User: The target is guanylate kinase from Plasmodiidae.

Target sequence: MNNIYPLVICGPSGVGKGTLIKKLLNEFPNYFYFSVSCTTRKKREKEKEGVDYYFIDKTIFEDKLKNEDFLEYDNYANNFYGTLKSEYDKAKEQNKICLFEMNINGVKQLKKSTHIKNALYIFIKPPSTDVLLSRLLTRNTENQEQIQKRMEQLNIELHEANLLNFNLSIINDDLTLTYQQLKNYLLNSYIHLNNHTRN

Starting nanobody sequence: EVQLVESGGGLVKPGGSLRLSCAASGFTLSDFDNFWFRQAPGKEREFVSAIYESGSINYADSVKGRFTISRDNAKNSLYLQMNSLRAEDTAVYYCVTLDEDYLSLTDYWGQGTLVTVSS

This is the structural model for those sequences.
Amino acid sequence: MNNIYPLVICGPSGVGKGTLIKKLLNEFPNYFYFSVSCTTRKKREKEKEGVDYYFIDKTIFEDKLKNEDFLEYDNYANNFYGTLKSEYDKAKEQNKICLFEMNINGVKQLKKSTHIKNALYIFIKPPSTDVLLSRLLTRNTENQEQIQKRMEQLNIELHEANLLNFNLSIINDDLTLTYQQLKNYLLNSYIHLNNHTRN
Amino acid sequence: EVQLVESGGGLVKPGGSLRLSCAASGFTLSDFDNFWFRQAPGKEREFVSAIYESGSINYADSVKGRFTISRDNAKNSLYLQMNSLRAEDTAVYYCVTLDEDYLSLTDYWGQGTLVTVSS
Repeated sequence: MNNIYPLVICGPSGVGKGTLIKKLLNEFPNYFYFSVSCTTRKKREKEKEGVDYYFIDKTIFEDKLKNEDFLEYDNYANNFYGTLKSEYDKAKEQNKICLFEMNINGVKQLKKSTHIKNALYIFIKPPSTDVLLSRLLTRNTENQEQIQKRMEQLNIELHEANLLNFNLSIINDDLTLTYQQLKNYLLNSYIHLNNHTRN
Repeated sequence: EVQLVESGGGLVKPGGSLRLSCAASGFTLSDFDNFWFRQAPGKEREFVSAIYESGSINYADSVKGRFTISRDNAKNSLYLQMNSLRAEDTAVYYCVTLDEDYLSLTDYWGQGTLVTVSS
């Protein structure tokens, strides 16, 4: 029960982490508990409370910080985001693999955690920075200097990922091949996933 | 399923006007940043206009004062009113939605609609 270590999927924005996670959850629907993060940003019309995020006020977020309720937290676009310790506890109670989606800063914090001692860390890479940059260019159309800064930051993130000793790094070029690589690795790492049959 | 479908392209004389439409399904346009991009033959994709989630609007310098972007939330549709059209406005025009969130970035592109400005 306490020996089902969580799975952490990390990679740059736009690399396809979310799509790979969806495929995994769809193929193994009763084996994973996907951790729902807290955020202080406003809920969007099609988002659901407790599914996409726990949407909480800044004051509530700060109280949770004071009480050390987070495994990791970050600031993005003037809003706070955080992963609750209780999400991991809920996964353990259900005898499921807790699945976290995190950026590099979240992984750094989780590796220092005393609440989670073992986890499987997987990093998803783009095939090149140019492929990932093409997705980012639609966001930042005003300034070539801003595009250059995004490229430099991406290269820093990829470099930092090499330093953090991920258990596996996979290039996501062909989604089908990438998912097969991920699945094969997980079947060897979590032997009980092999009990799931689709015959 | 997320889908963006452009319409309203065609042949128009210099100085003329055209209105492009983009119907969205599977998501609410106003939750995201919405864009028009264009690509002329042999050229790279070029930013035309944006209407952001916040409601803020931006235009490329080459189209300021001639083009107007708008969004109709009731019809879940994005529009580009193009006035005083020039030969250099000839391109395939794309409706684009950018879903950027804390850990994810997803861009959705329509198939495009061709605008030809010619005498």

Every structure and effect here rests on a model's assessment of the interface, not on measurement.

What do D31F in CDR1 and Y102N in CDR3 do?

Advisor: The predicted effect is strongly negative, so the starting design remains the parent. Its Asp31 lies against target Arg44 and hydrogen-bonds to the Glu45 backbone, while its Tyr102 hydrogen-bonds to target Asp74 and rests against Tyr76 and Tyr81. Phenylalanine has no hydrogen-bonding group and asparagine has no ring, so either edit could hurt. The model cannot place the variant reliably.

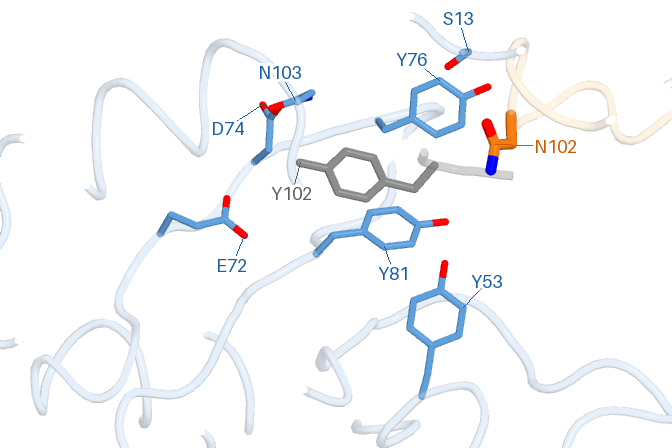
Y102N is overlaid on the parent's pose near target Asp74, Tyr76 and Tyr81, with the old side chain gray, the new one orange and target residues blue. In every panel, a dashed line is a polar contact in that particular model; the text follows the consensus of the predictions, so the two can differ.

User: What about D101Q in CDR3?

Advisor: By the model, this variant is less likely to bind. Binder Asp101 forms a salt bridge with target Arg41 and a hydrogen bond with Tyr53, though it also sits near the acidic Glu47. The new pose is uncertain, but losing the salt bridge probably costs more than neutral glutamine saves in repulsion.

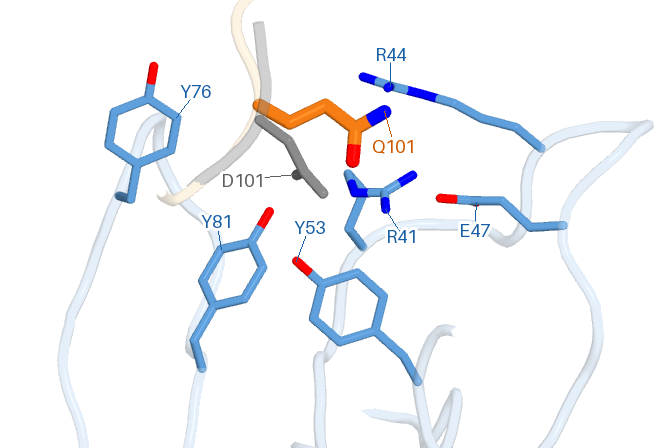
D101Q is shown with target Arg41, Glu47 and Tyr53.

User: And T28W in CDR1 together with Y102N?

Advisor: The pair has a negative predicted effect. Binder Thr28 only grazes target Glu45 and Lys46, whereas Tyr102 is closely engaged with the target. Losing the tyrosine is therefore the likelier cause, although no dependable pose emerges and the bulky tryptophan may contribute.

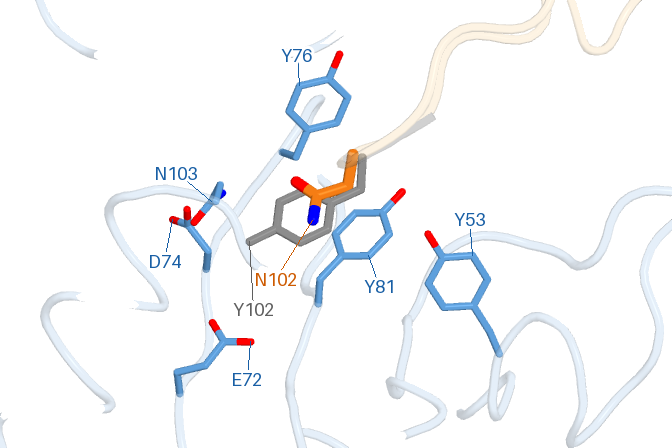
Y102N appears beside target Asp74, Tyr76 and Tyr81.

User: How does D31E fare by itself?

Advisor: Its predicted effect is positive, and this variant becomes the parent. Like aspartate, binder Glu31 lies against target Arg44 and hydrogen-bonds to the Glu45 backbone, but its charge is no longer close to that of Glu45. The extra methylene plausibly eases repulsion while preserving the useful contacts. Elsewhere, binder Phe32 gains contact with target Lys46, and binder Phe37 loses contact with target Thr141.

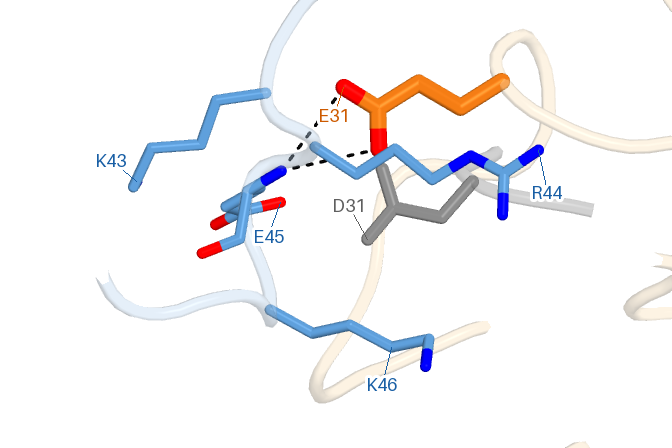
D31E is drawn with target Arg44, Glu45 and Lys46.

User: What happens with F32E in CDR1 and N58Y in CDR2?

Advisor: The predicted effect is neutral, and neither edit is kept. Binder position 32 trades aromatic packing against target Arg44 and Lys46 for a salt bridge to Arg44, possibly an even exchange. Binder Asp107 also gains a salt bridge to target Arg135. Neither side chain at binder position 58 makes a lasting contact.

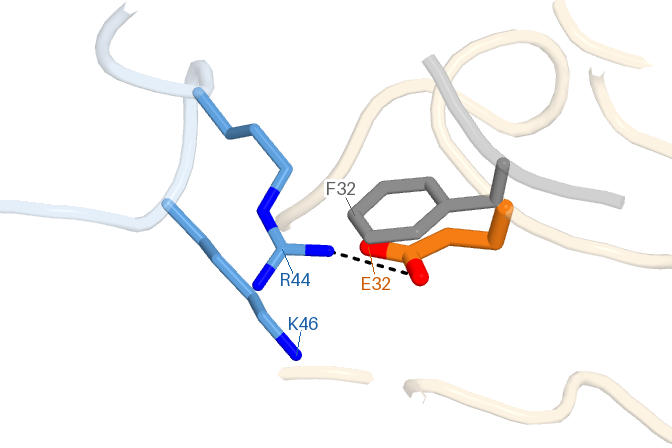
F32E is shown with target Arg44 and Lys46.

User: What about Y52R in CDR2 with D107E in CDR3?

Advisor: The model rates this variant more likely to bind, so both edits carry forward. Binder position 107 gives up a salt bridge with target Arg139 to lie against Leu137 and hydrogen-bond to its backbone. Binder Leu105 also loses contact with that arginine. Position 52 only brushes the target, at Glu142 before and Thr141 after. These contacts do not clearly explain the gain, and neither edit can take the credit alone.

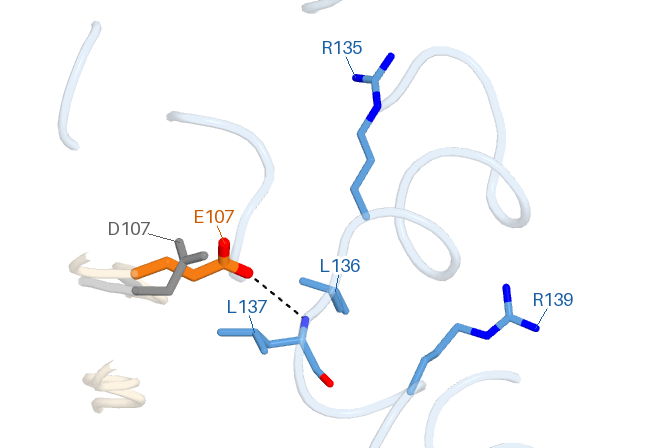
D107E appears with target Arg135, Leu137 and Arg139.

User: And E31T with E107L?

Advisor: Binding is predicted to be much less likely. Binder Thr31 holds neither the packing against target Arg44 nor the hydrogen bond to Glu45, and nearby binder Phe27 and Phe32 lose target Lys46. Binder Leu107 still touches target Leu137, but its side chain cannot hydrogen-bond. A new backbone hydrogen bond from binder Glu100 to target Arg44 apparently cannot offset losses at both sites.

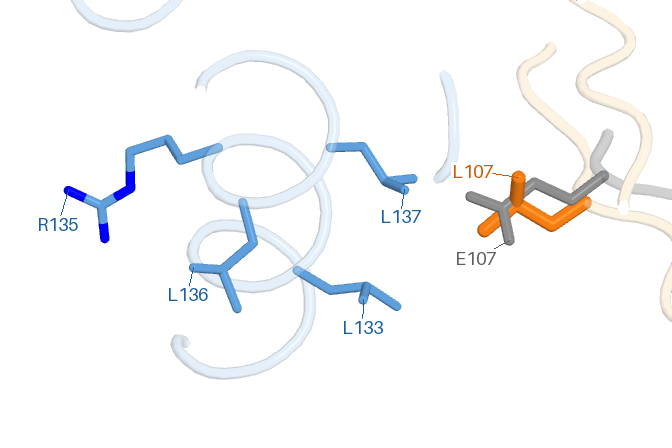
E107L is drawn beside target Arg135, Leu136 and Leu137.

User: What do T28L and F32Y, both in CDR1, do?

Advisor: Together they have a positive predicted effect and join the parent. Binder Leu28 packs against target Glu45, where threonine makes hydrogen bonds. Binder Tyr32 keeps a ring against target Arg44 but loses Lys46, and framework Phe37 regains target Thr141. Leucine may suit the nonpolar stem of the glutamate, but the contacts do not reveal which edit helps.

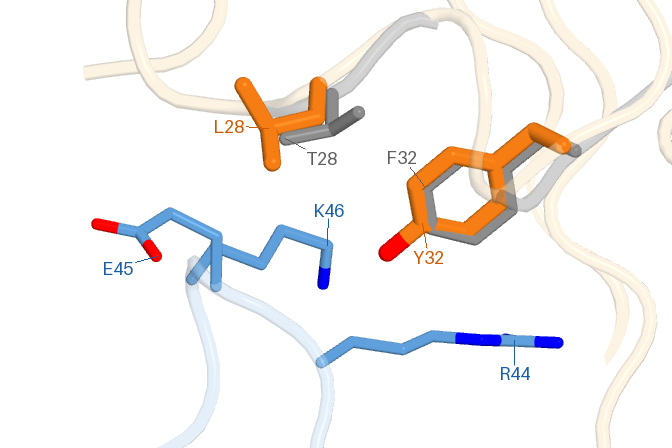
T28L and F32Y are shown with target Arg44, Glu45 and Lys46.

User: What if E107D restores the aspartate?

Advisor: The prediction is essentially unchanged, and the parent keeps Glu107. Binder Asp107 forms salt bridges with target Arg135 and Arg139 in place of the Leu137 contacts, while binder Phe35 and Phe37 lose some packing. The two acids seem to offer comparable arrangements. This hints that Y52R matters in the earlier pair, although the parent has changed since.

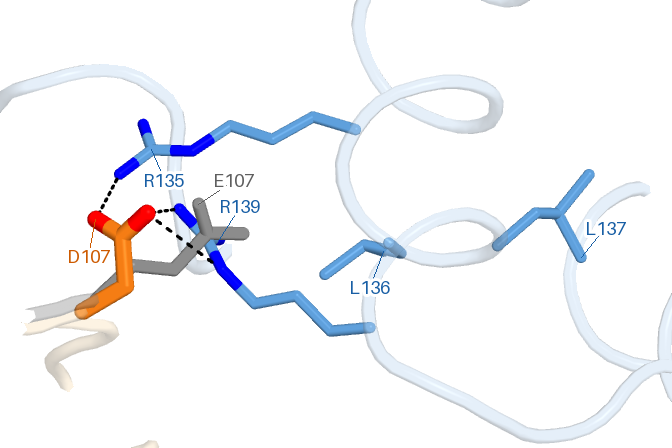
E107D appears among target Arg135, Leu137 and Arg139.

User: How about E100W with Y102N, both in CDR3?

Advisor: A large negative effect is predicted. Binder Trp100 touches target Tyr76 and Arg150 and hydrogen-bonds to Tyr76, but it gives up the glutamate's salt bridge to Arg150. Binder Asn102 still meets target Tyr76 and Tyr81, yet lacks the tyrosine's hydrogen bonds to Asp74 and Asn103, probably because it is too short. Packing on target Lys46 and Leu137 also thins. The added bulk seems a poor substitute for these polar contacts.

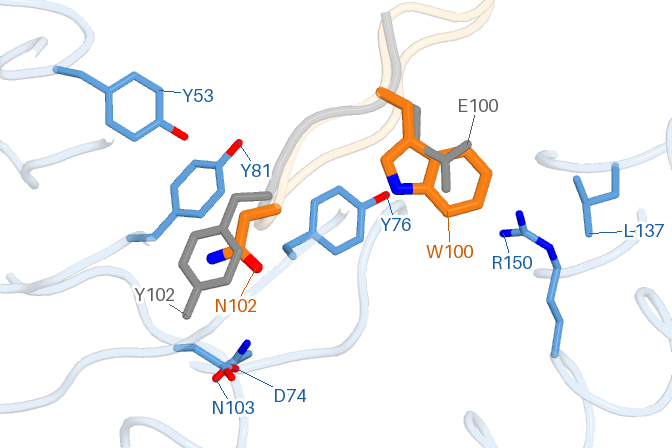
E100W and Y102N are drawn with target Asp74, Tyr76, Tyr81, Asn103 and Arg150.

User: And Y102S with L105Q in the same loop?

Advisor: This variant is far less likely to bind, according to the model. Serine lacks the ring and reach of binder Tyr102, and glutamine puts a polar group where binder Leu105 meets target Leu136. Both edits plausibly remove useful packing, but without a trustworthy pose the new contacts are unknown.

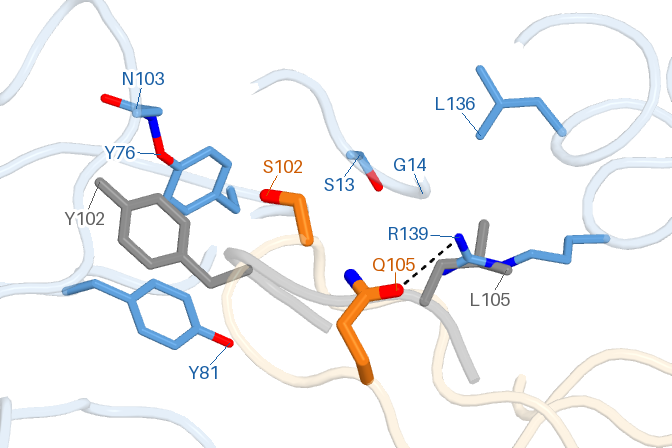
Y102S and L105Q are shown with target Tyr76, Tyr81, Asn103 and Leu136.

User: What does D99Q in CDR3 do alone?

Advisor: The predicted effect is negative. Binder Asp99 forms salt bridges with both target Arg44 and Lys46, whereas Gln99 finds no stable partner. Binder Phe27 also loses target Lys46, although binder Glu100 gains a hydrogen bond to target Tyr76. This single edit suggests that the target's loop favors a negative charge facing its two basic side chains.

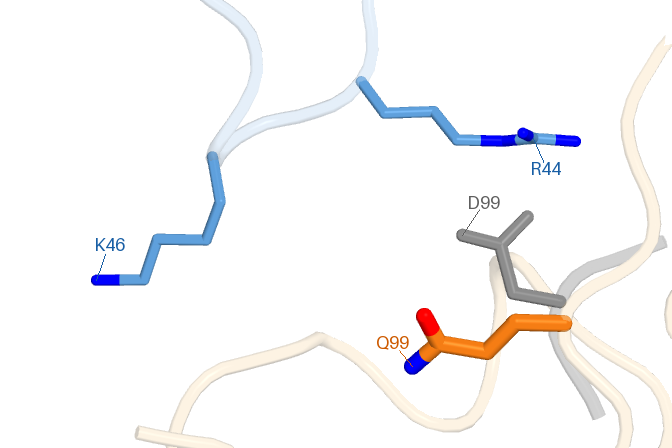
D99Q appears beside target Arg44 and Lys46.

User: What about S54D in CDR2 with E107D?

Advisor: The model finds binding about as likely as before, so the parent stays. Binder position 54 has no persistent target contact as either serine or aspartate. Binder Asp107 here only skims target Arg135 and Leu137, which suggests that the glutamate's hydrogen bond to the target backbone is dispensable.

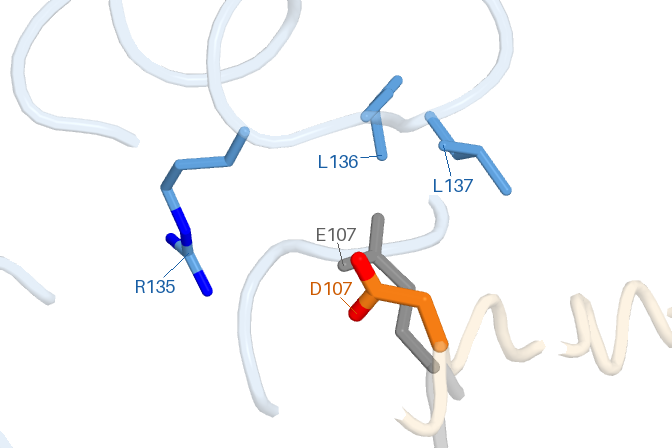
E107D is drawn with target Arg135, Leu136 and Leu137.

User: How do E100S and D101W fare?

Advisor: Their predicted effect is sharply negative. They remove the binder acids that pair with target Arg150 and Arg41, and tryptophan may also crowd the site beside target Tyr53. The model settles on no reliable pose, so this is an inference, though it agrees with the result for D101Q.

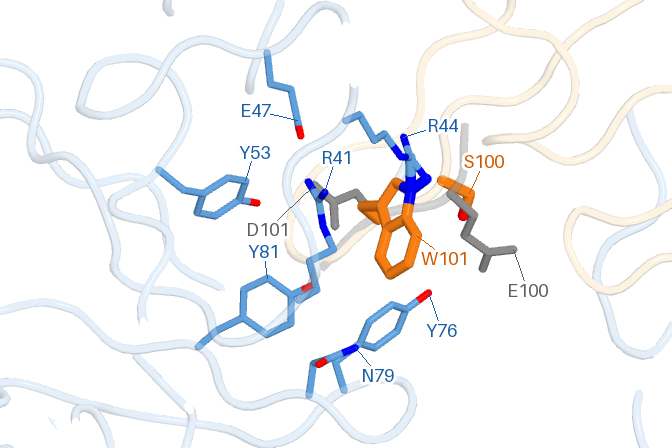
E100S and D101W are shown near target Arg41, Arg44, Tyr53 and Tyr76.

User: And E31W with E107W?

Advisor: By the model, binding becomes much less likely. Binder Trp31 still lies against target Arg44 but loses the hydrogen bond to Glu45. Binder Trp107 packs against target Leu136 and Leu137 and hydrogen-bonds to the Arg135 backbone, and binder Arg52 gains a hydrogen bond to target Thr141. However, binder Phe27, Phe35 and Phe37 each lose a contact, so the large rings may disturb the surrounding fit.

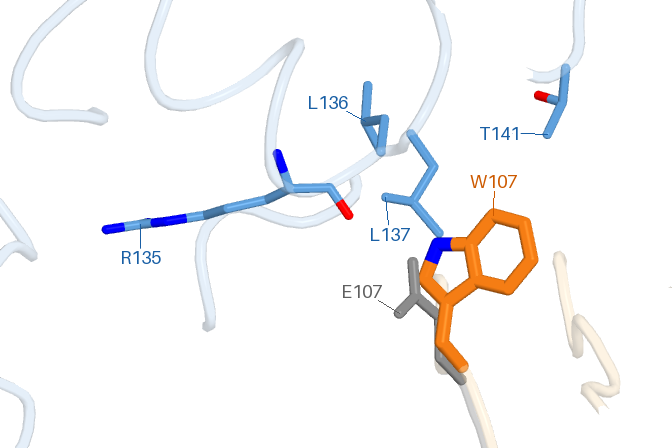
E107W appears with target Arg135, Leu136, Leu137 and Thr141.

User: What about G26Y with E31D in CDR1?

Advisor: The predicted effect is negative. Binder position 26 scarcely reaches target Lys46 with either residue. Binder Asp31 keeps the contacts with target Arg44 and Glu45 and even adds a backbone hydrogen bond to Arg44, so the contacts do not explain the decline. It fits the earlier preference for glutamate, though replacing a flexible glycine may also cost something.

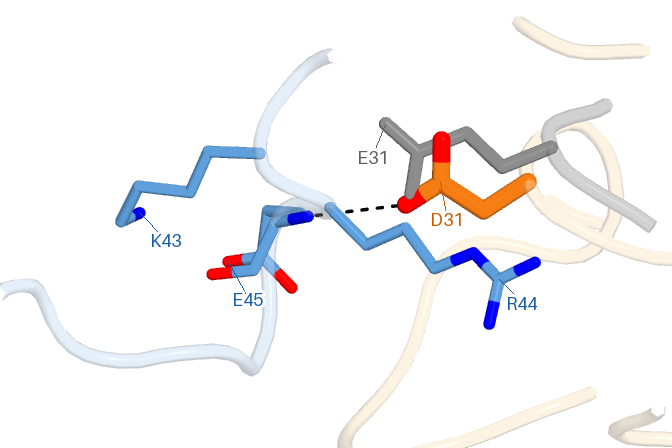
E31D is drawn beside target Lys43, Arg44 and Glu45.

User: Which design ranks highest, and what does this target want from a binder?

Advisor: The best design carries T28L, D31E, F32Y, Y52R and D107E. The model rates it far more likely to bind than the start, with moderate confidence in its interface.

Final sequence: EVQLVESGGGLVKPGGSLRLSCAASGFLLSEYDNFWFRQAPGKEREFVSAIRESGSINYADSVKGRFTISRDNAKNSLYLQMNSLRAEDTAVYYCVTLDEDYLSLTEYWGQGTLVTVSS

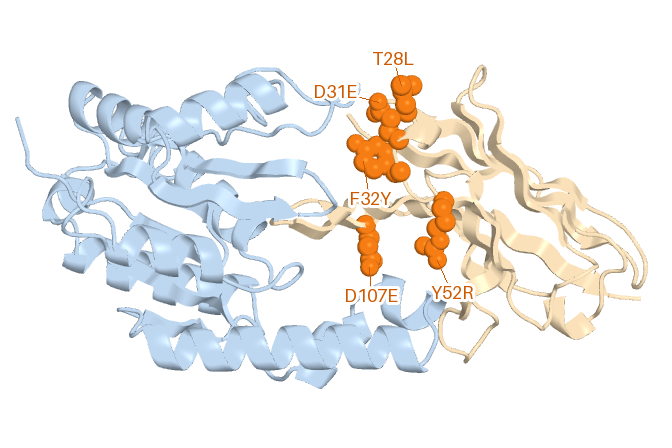
The whole complex shows the target in pale blue and the binder in pale orange, with side chains that differ from the start as orange spheres.

The predictions favor an acidic CDR3 facing the target's basic residues: binder Asp99 with target Arg44 and Lys46, Glu100 with target Arg150, and Asp101 with target Arg41. Single edits support both aspartates, while the evidence for Glu100 comes from pairs. Binder Tyr102 supplies a ring against target Tyr76 and Tyr81 and hydrogen bonds to Asp74 and Asn103. Every variant replacing it fares worse, though each carries another edit.

In CDR1, the model prefers glutamate at position 31, against target Arg44 and Glu45, and favors Leu28 and Tyr32 as a pair. With Arg52 present, either acid serves at binder position 107. Nonpolar side chains complete the modelled interface: binder Leu103 lies against target Met102, Leu105 against target Leu136, and binder Phe35, Phe37, Phe47, Leu98 and Trp109 cover the patch around target Leu137 and Thr141, though no variant isolates their roles.

The predictions argue against neutralizing the acids at binder positions 99 to 101, shrinking Tyr102, or exchanging the acids at 31 and 107 together for uncharged side chains, even large ones that add contacts of their own.